# Reading the interface of a shikimate kinase minibinder

A methionine in a glycine-rich loop marks the middle of this site, with binder side chains gathered around it. It belongs to the target, shikimate kinase from a Candidatus Bathyarchaeota archaeon, and the binder is a helical miniprotein of 64 residues. All structures and binding effects here are computed predictions, not measurements.

Target sequence: MDRRRAQRRYHVQCSIGCIGGYEALNIALYGFMGVGKTTTGKLLATRLNYEFIDMDTEIEKRMGMPISDVFRVHGEKKFRQIEAQLVEELSRRDRLVIACGGGAIADPDNAEALRGSAKMVYLTASIEEIIRRTSLDNSRPLLDVPNPTEVASSLLEKRKPVYLQYAEATVDTTGRTPDEIALTIMEELK

Starting binder: MNRAYLRLIKKFVEGAGQYAEFFESEAFKKFKKAAEANSGDEEFRKVYELAKAFREKYLKERAQ

The predicted pose of the binder on its target:
């Protein structure tokens, strides 16, 4: 056997780390709110010995304020500029698990940059699960409010086309633990 | 469950950069109507005032 062929076979470890023709491997977790991107992402990063980055947390660190204050003070355009800068920086790195903000891949430039450097994993959950994960126990009712299922569905339907367009793997998180989801992602990306 | 609605809206509003299309949606119009019905609720009022401020800034940027 040719020694060069044997070495190329031993570079099979590169199969998971060779995304887009040898850009360094990253994994981008994206999807709607409440699908467990952060909790799953932390466990996945631990299992892979990767660094975990939550894009929203990173933007808050850089701006020195909560996301809502960035929007309130600076507006959507500034938020998008900072988000795009962060995507560019992360796309040059490797061995990251990136929890993307819900709108990050709605910008085609961000989505293409992430796709060029990462395996794109779309996390889904049933609407009921999303609402359950966002609910707090409270006993005081409100008057004449819309059904939260209807609200979440309407916004998710607007996002679904772009979420599906970029998915290399789609993983349903409904009724699963974060560890089960992380293992499923690892299996899907082999 | 009733407060689940307001908490969900709060997440959209606080994630305004992530879900900005909310401010032009039928969901926002329904939220505005619900805010009128719940004007005595302090949490609802705070979320609505924040959402109103964000929507004004959002529309101003898109008019430019």
């Amino acid at each position: 056997m040719d020694r060069r062929r044997a070495q190329r076979r031993y570079h099979v470890q590169c199969s998971i780390g060779c995304i887009g023709g040898y850009e360094a491997l990253n994994i981008a977790l994206y999807g709607f709110m409440g699908v467990g991107k952060t909790t799953t992402g932390k466990l996945l990063a631990t299992r892979l010995n990767y660094e975990f980055i939550d894009m929203d947390t990173e933007i808050e660190k850089r701006m020195g304020m909560p996301i809502s204050d960035v929007f309130r003070v600076h507006g959507e355009k500034k938020f998008r500029q900072i988000e795009a800068q962060l995507v560019e920086e992360l796309s040059r790195r490797d061995r990251l698990v990136i929890a993307c903000g819900g709108g990050a891949i709605a910008d085609p430039d961000n989505a293409e940059a992430l796709r060029g450097s990462a395996k794109m994993v779309y996390l889904t959950a049933s609407i009921e699960e999303i609402i359950r994960r966002t609910s707090l126990d409270n006993s005081r009712p409100l008057l004449d409010v819309p059904n939260p299922t209807e609200v979440a569905s309407s916004l998710l339907e607007k996002r679904k086309p772009v979420y599906l367009q970029y998915a290399e793997a789609t993983v349903d998180t409904t009724g699963r633990t974060p560890d089960e989801i992380a293992l499923t992602i690892m299996e899907e990306l082999k | 469950m009733n407060r689940a609605y307001l908490r969900l809206i709060k997440k959209f509003v606080e994630g305004a950069g992530q879900y900005a299309e909310f401010f032009e949606s039928e969901a926002f119009k329904k939220f505005k109507k619900a805010a009128e019905a719940n004007s005595g609720d302090e949490e609802f009022r705070k979320v609505y005032e924040l959402a109103k401020a964000f929507r004004e800034k959002y529309l101003k940027e898109r008019a430019q």

Each variant is built on and compared with the baseline, meaning the best design so far. Edits always refer to the binder.

## The target's R140 loop

Applied to this binder, D41→Y is predicted to be highly detrimental to binding. The loop residue D41 forms a salt bridge with target R140 and rests against target L142. With tyrosine there, the binder has no reliable bound position. Losing the charge while adding a bulky ring is a plausible cause, and the aspartate stays.

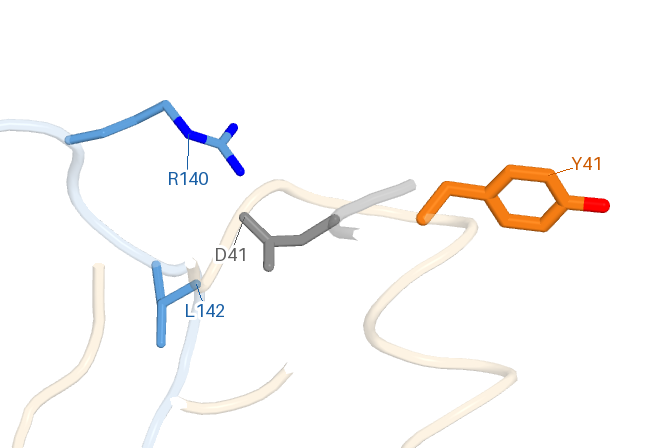
D41→Y laid onto the baseline pose near target R140 and L142, with the old side chain gray, the new one orange and target residues blue. Throughout, dashed lines are the polar contacts of just the one model drawn; only those that persist from model to model count as bonds in the text.

## Hydrophobic contacts of binder helices 1 and 4

The binder bearing F12→L/F54→Y is expected to engage the target about as tightly as the baseline does. In helix 1, the smaller leucine keeps target M33 and L155 but no longer reaches F32 or V151. In helix 4, tyrosine stays against target F71 and R72 and hydrogen-bonds to the S68 backbone. The effects may cancel or may both be small. Neither edit is kept.

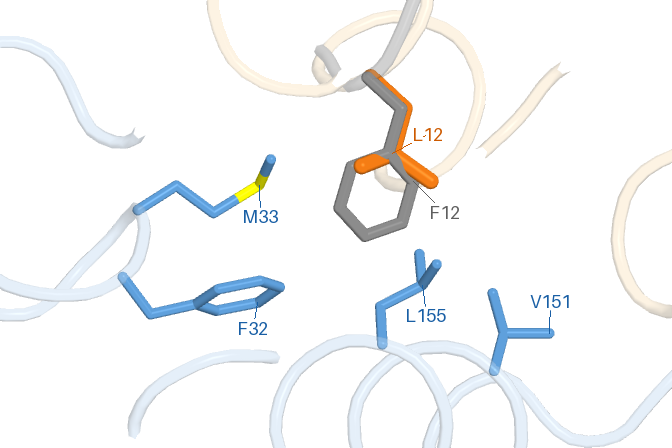
F12→L among target F32, M33, V151 and L155.

The calculations indicate that F54→I favors complex formation. Isoleucine meets the same target residues as phenylalanine: S68, F71 and R72. Nearby, binder A53 now touches target R72, while binder K57 reaches target H74 and the V73 backbone. A more compact side chain may let helix 4 settle closer. This variant becomes the baseline.

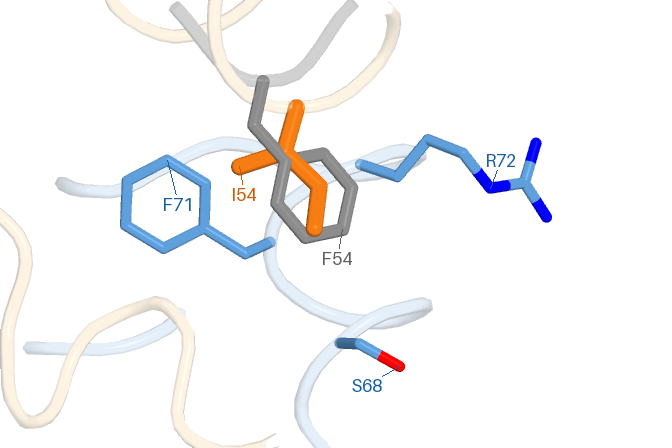
F54→I against target S68, F71 and R72.

When it comes to L8→I, predicted binding stays about where it was. This helix 1 side chain keeps target V151 and A152 and trades P148 for I131 and T134. The largely nonpolar patch seems to accept either isomer, and the baseline retains leucine.

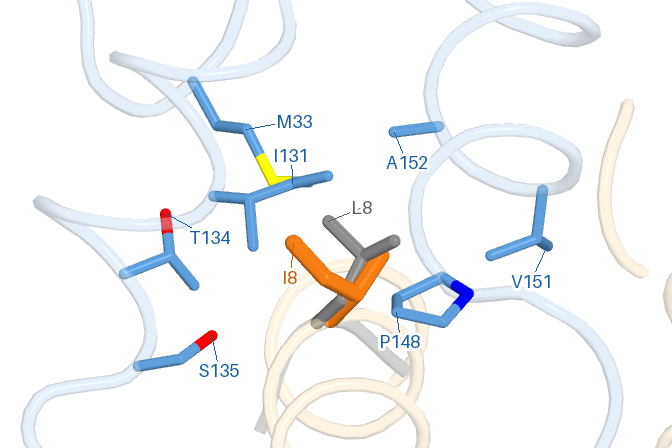
L8→I with target I131, T134, P148, V151 and A152 nearby.

## Binder position 13 and the interface margins

Predicted affinity for V13→S is severely compromised. The helix 1 valine only grazes target S68, and the serine variant cannot be placed reliably, so the contacts do not explain the drop. Valine may support the binder's own core in a way a small polar residue cannot. The baseline stands.

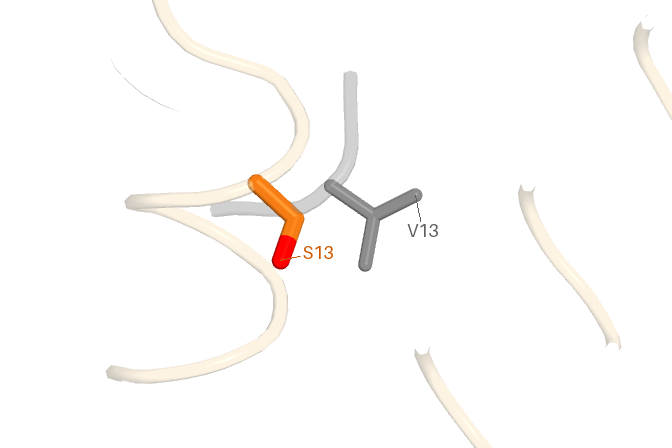
V13→S, with no target residue close enough to be drawn.

The pair V13→R/Y19→F is predicted to be very damaging to binding. In the baseline, the loop residue Y19 lies against target F32, M33 and G102 and hydrogen-bonds to the M33 backbone. The variant gives no dependable complex. Either the missing hydroxyl or a large charged residue at position 13 could be responsible, and both edits are dropped.

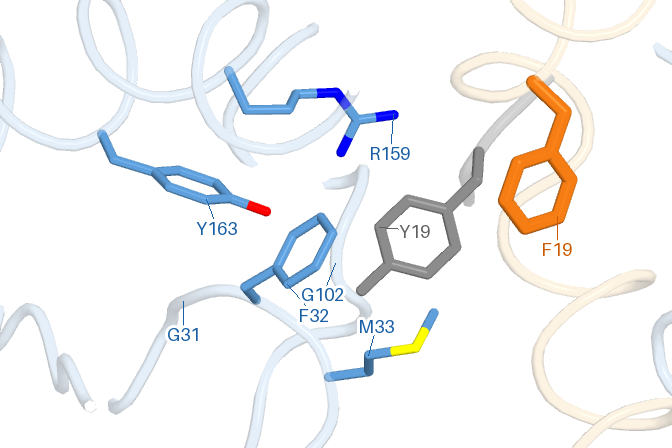
Y19→F laid onto the baseline pose near target F32, M33, G102 and R159.

A binder carrying A37→W/A53→W is expected to hold the target far less tightly than the baseline. A37 in helix 3 skims target L143 and D144, while A53 in helix 4 sits against target R72. No trustworthy pose emerges with the tryptophans. At least one position probably lacks room for an indole, and both alanines stay.

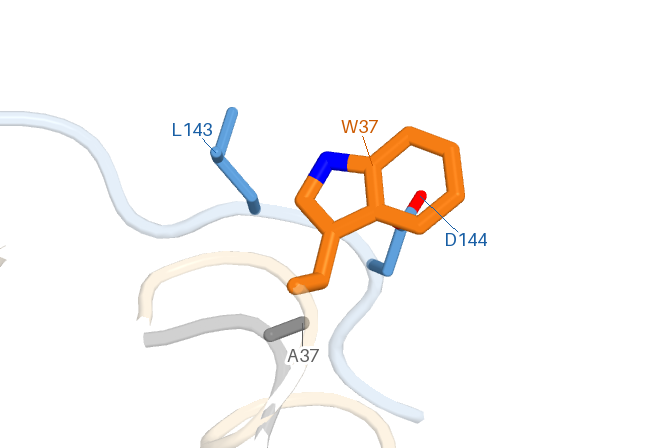
A37→W laid onto the baseline pose beside target L143 and D144.

## The target's V145–A152 stretch and E76 edge

In the calculations, Y5→W/V13→L disfavors complex formation. Tryptophan in helix 1 covers the same target residues as tyrosine (V145, P146, P148 and V151), and leucine only brushes target S68 and F71. Farther away, binder F12 loses target F32, and binder Q18 loses its hydrogen bond to target D56. Extra bulk at either position may shift the binder, so far as the contacts suggest. The pair is not kept.

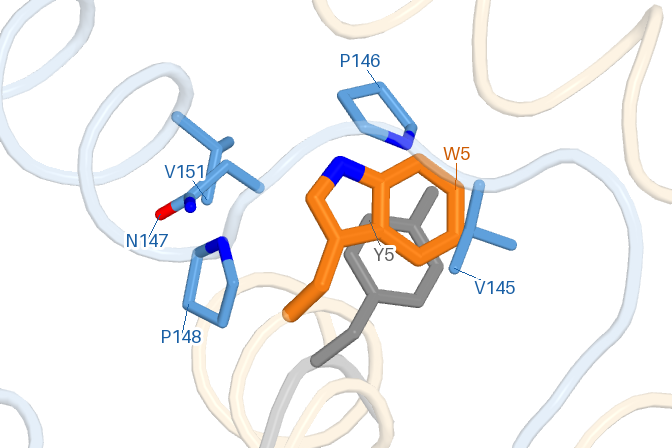
Y5→W beside target V145, P146, P148 and V151.

With A34→V/E61→H, modelled binding gets worse. Position 34 in helix 3 moves from target V145 to P146. In helix 4, E61 hydrogen-bonds to the backbone of target E76 and K77, whereas histidine merely touches E76. A carboxylate suits the exposed amides at the start of a helix, so that loss is a reasonable suspect, although it is not isolated here. The baseline is unchanged.

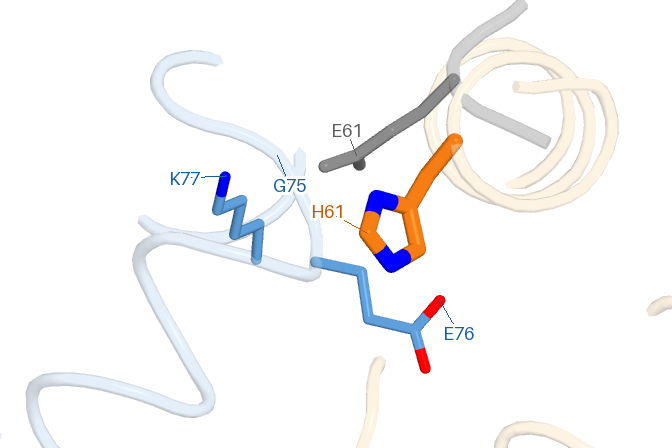
E61→H beside target G75, E76 and K77.

Computed affinity for Y5→R/Y58→I is reduced. Arginine gains a hydrogen bond to the target V145 backbone but gives up V151. In helix 4, Y58 leans on target F71 and E76, while isoleucine makes no lasting contact. Binder L8 also loses target V151 and A152. Either ring may supply packing that its replacement cannot, and both tyrosines remain.

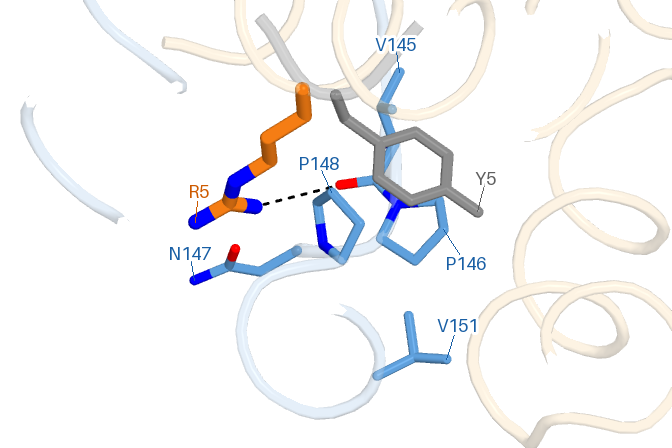
Y5→R beside target V145, P146, N147, P148 and V151.

Applied together, A4→I/E21→G are predicted to be strongly detrimental to binding. A4 lies just within reach of target I131, S135 and P148, and E21 in helix 2 forms a salt bridge with target R159. The variant finds no convincing placement. Isoleucine may crowd its neighbors, while glycine removes the charge and tends to loosen helices. Neither is carried forward.

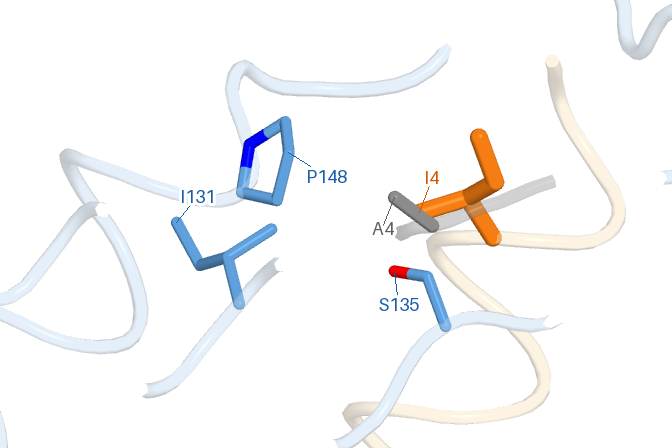
A4→I laid onto the baseline pose near target I131, S135 and P148.

The binder with L8→M/A34→V is modelled to engage the target less tightly than the baseline. Methionine keeps target V151 and A152 but exchanges P148 for I131, and valine again meets target P146 in place of V145. Binder L6 and N38 both lose target L142. Having appeared in two weaker variants, A34→V is suspect, though neither tests it alone. Both edits are set aside.

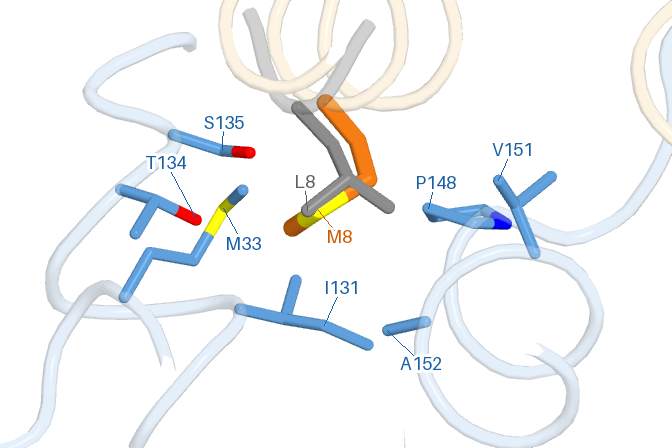
L8→M among target M33, I131, P148, V151 and A152.

## The pocket around target K37

The calculations show Q18→E favoring complex formation. Glutamine in this binder loop hydrogen-bonds to target D56. Glutamate instead forms a salt bridge with target K37, while keeping hydrogen bonds to G102, G103 and R159. The new charge pair appears to outweigh both the nearby negative charge of target D56 and a shift of binder Y19 from target F32 and M33 toward L155. This variant becomes the baseline.

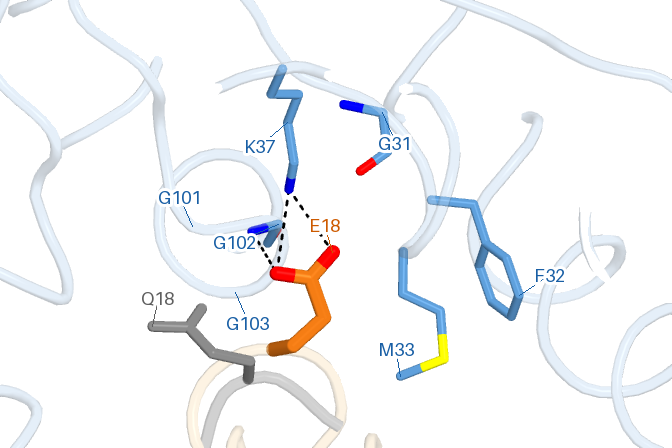
Q18→E near target M33, K37, G101, G102 and G103.

## The binder's N-terminal region and helix 3

As for R7→N/K30→E, predicted binding gets better. R7 in helix 1 hardly reaches target T134 and S139, whereas the shorter asparagine hydrogen-bonds to the T134 backbone. Position 30 in helix 3 stays peripheral, near target P146. Binder D41 also regains its salt bridge with target R140, which had lapsed in the baseline. A less positive binder may suit this arginine-rich site, but the credit cannot be divided. Both edits join the baseline.

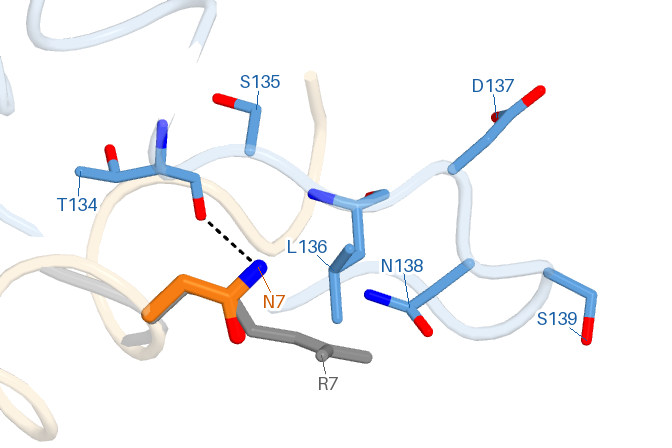
R7→N along target residues T134 to S139.

Expected affinity for N2→M is compromised. Both side chains touch target P141 from the binder's opening loop, so the local contact offers no explanation. Elsewhere, binder E18 and Y19 lose hydrogen bonds to the backbone of target G103 and L155, respectively, which may reflect a change in seating. Asparagine stays.

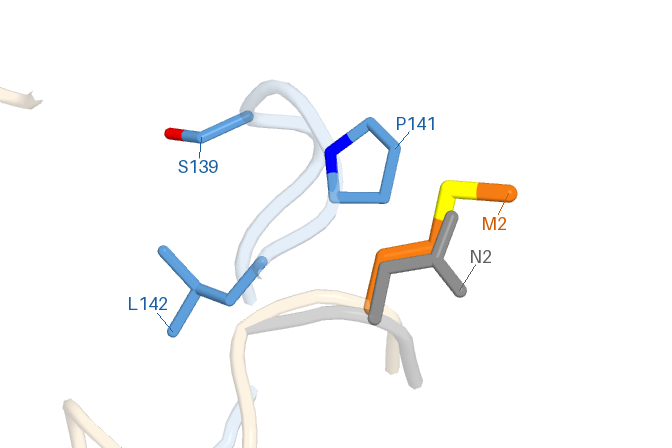
N2→M near target S139, P141 and L142.

## The target helices carrying S68 and R159

On this baseline, L50→K is predicted to be very harmful to binding. The helix 4 leucine rests on target S68. Lysine hydrogen-bonds to that serine and adds a salt bridge with target D69, but binder L8, K11 and F12 lose target I131, T134 and F32, respectively. Leucine may help hold the binder's helices in position, a job that new polar contacts would not replace. The edit is dropped.

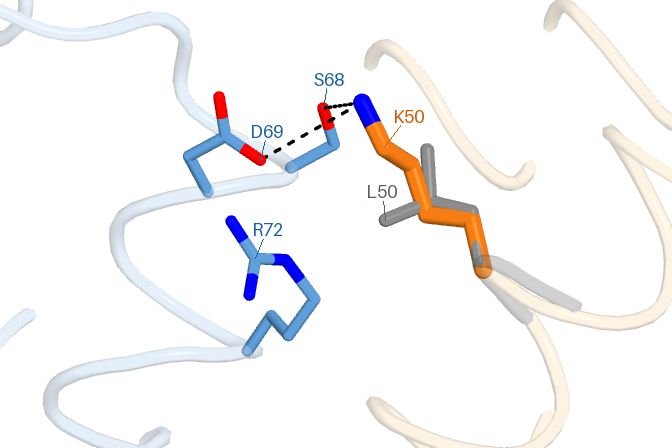
L50→K beside target S68, D69 and R72.

The binder bearing E21→L is computed to engage the target much less tightly than the baseline. Leucine touches target K158 but gives up the salt bridge to R159, and binder E18 and Y19 lose their hydrogen bonds to target G103 and L155. The charge pair probably steadies the neighboring binder loop, which also fits the result for the variant containing E21→G. Glutamate is retained.

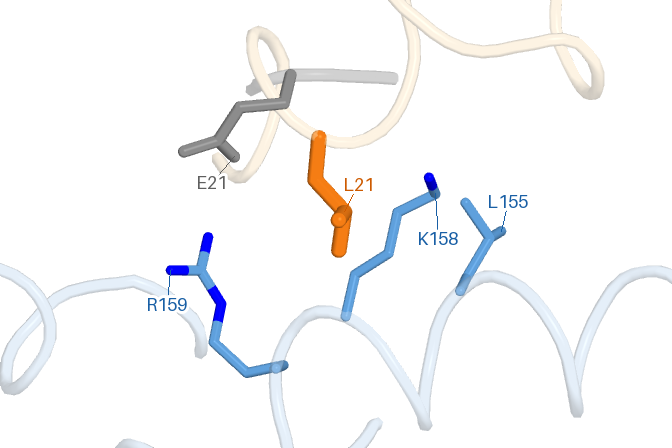
E21→L beside target L155, K158 and R159.

## The whole interface

The best design overall carries R7→N/Q18→E/K30→E/F54→I. It is predicted to bind far better than the start, and its interface is modelled with confidence.

Final binder: MNRAYLNLIKKFVEGAGEYAEFFESEAFKEFKKAAEANSGDEEFRKVYELAKAIREKYLKERAQ

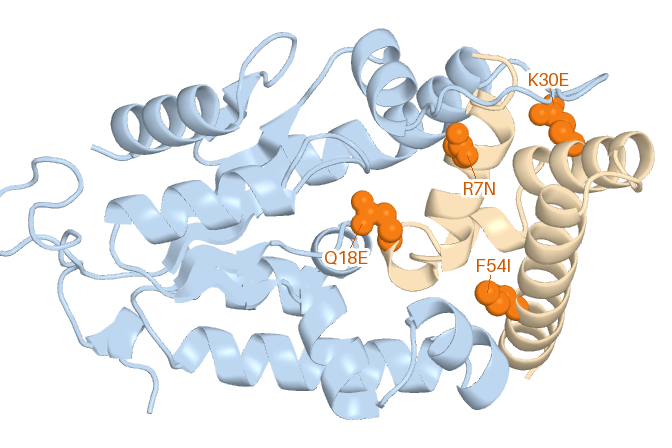
The final complex, with the target pale blue, the binder pale orange and the side chains that differ from the start as orange spheres.

The predictions favor acidic binder residues facing the target's basic ones: E18 at target K37, E21 at target R159 and D41 at target R140. They also favor nonpolar packing from binder Y5, L8, F12 and Y19, across target F32, M33 and the stretch from V145 to L155. Position 8 accepts leucine or isoleucine.

On helix 4, the preferred design has leucine at 50 and a compact isoleucine at 54, facing the target's S68 helix, and it retains Y58 and E61 at the target's E76 edge. Binder N7 and E30 are favored as a pair.

The clearest things to avoid, by prediction, are serine at binder position 13, lysine at 50, and replacing the acids at 21 and 41 with uncharged, bulky residues. Enlarging the binder's alanines at 4, 34, 37 and 53 also looks risky, although that evidence comes only from paired edits.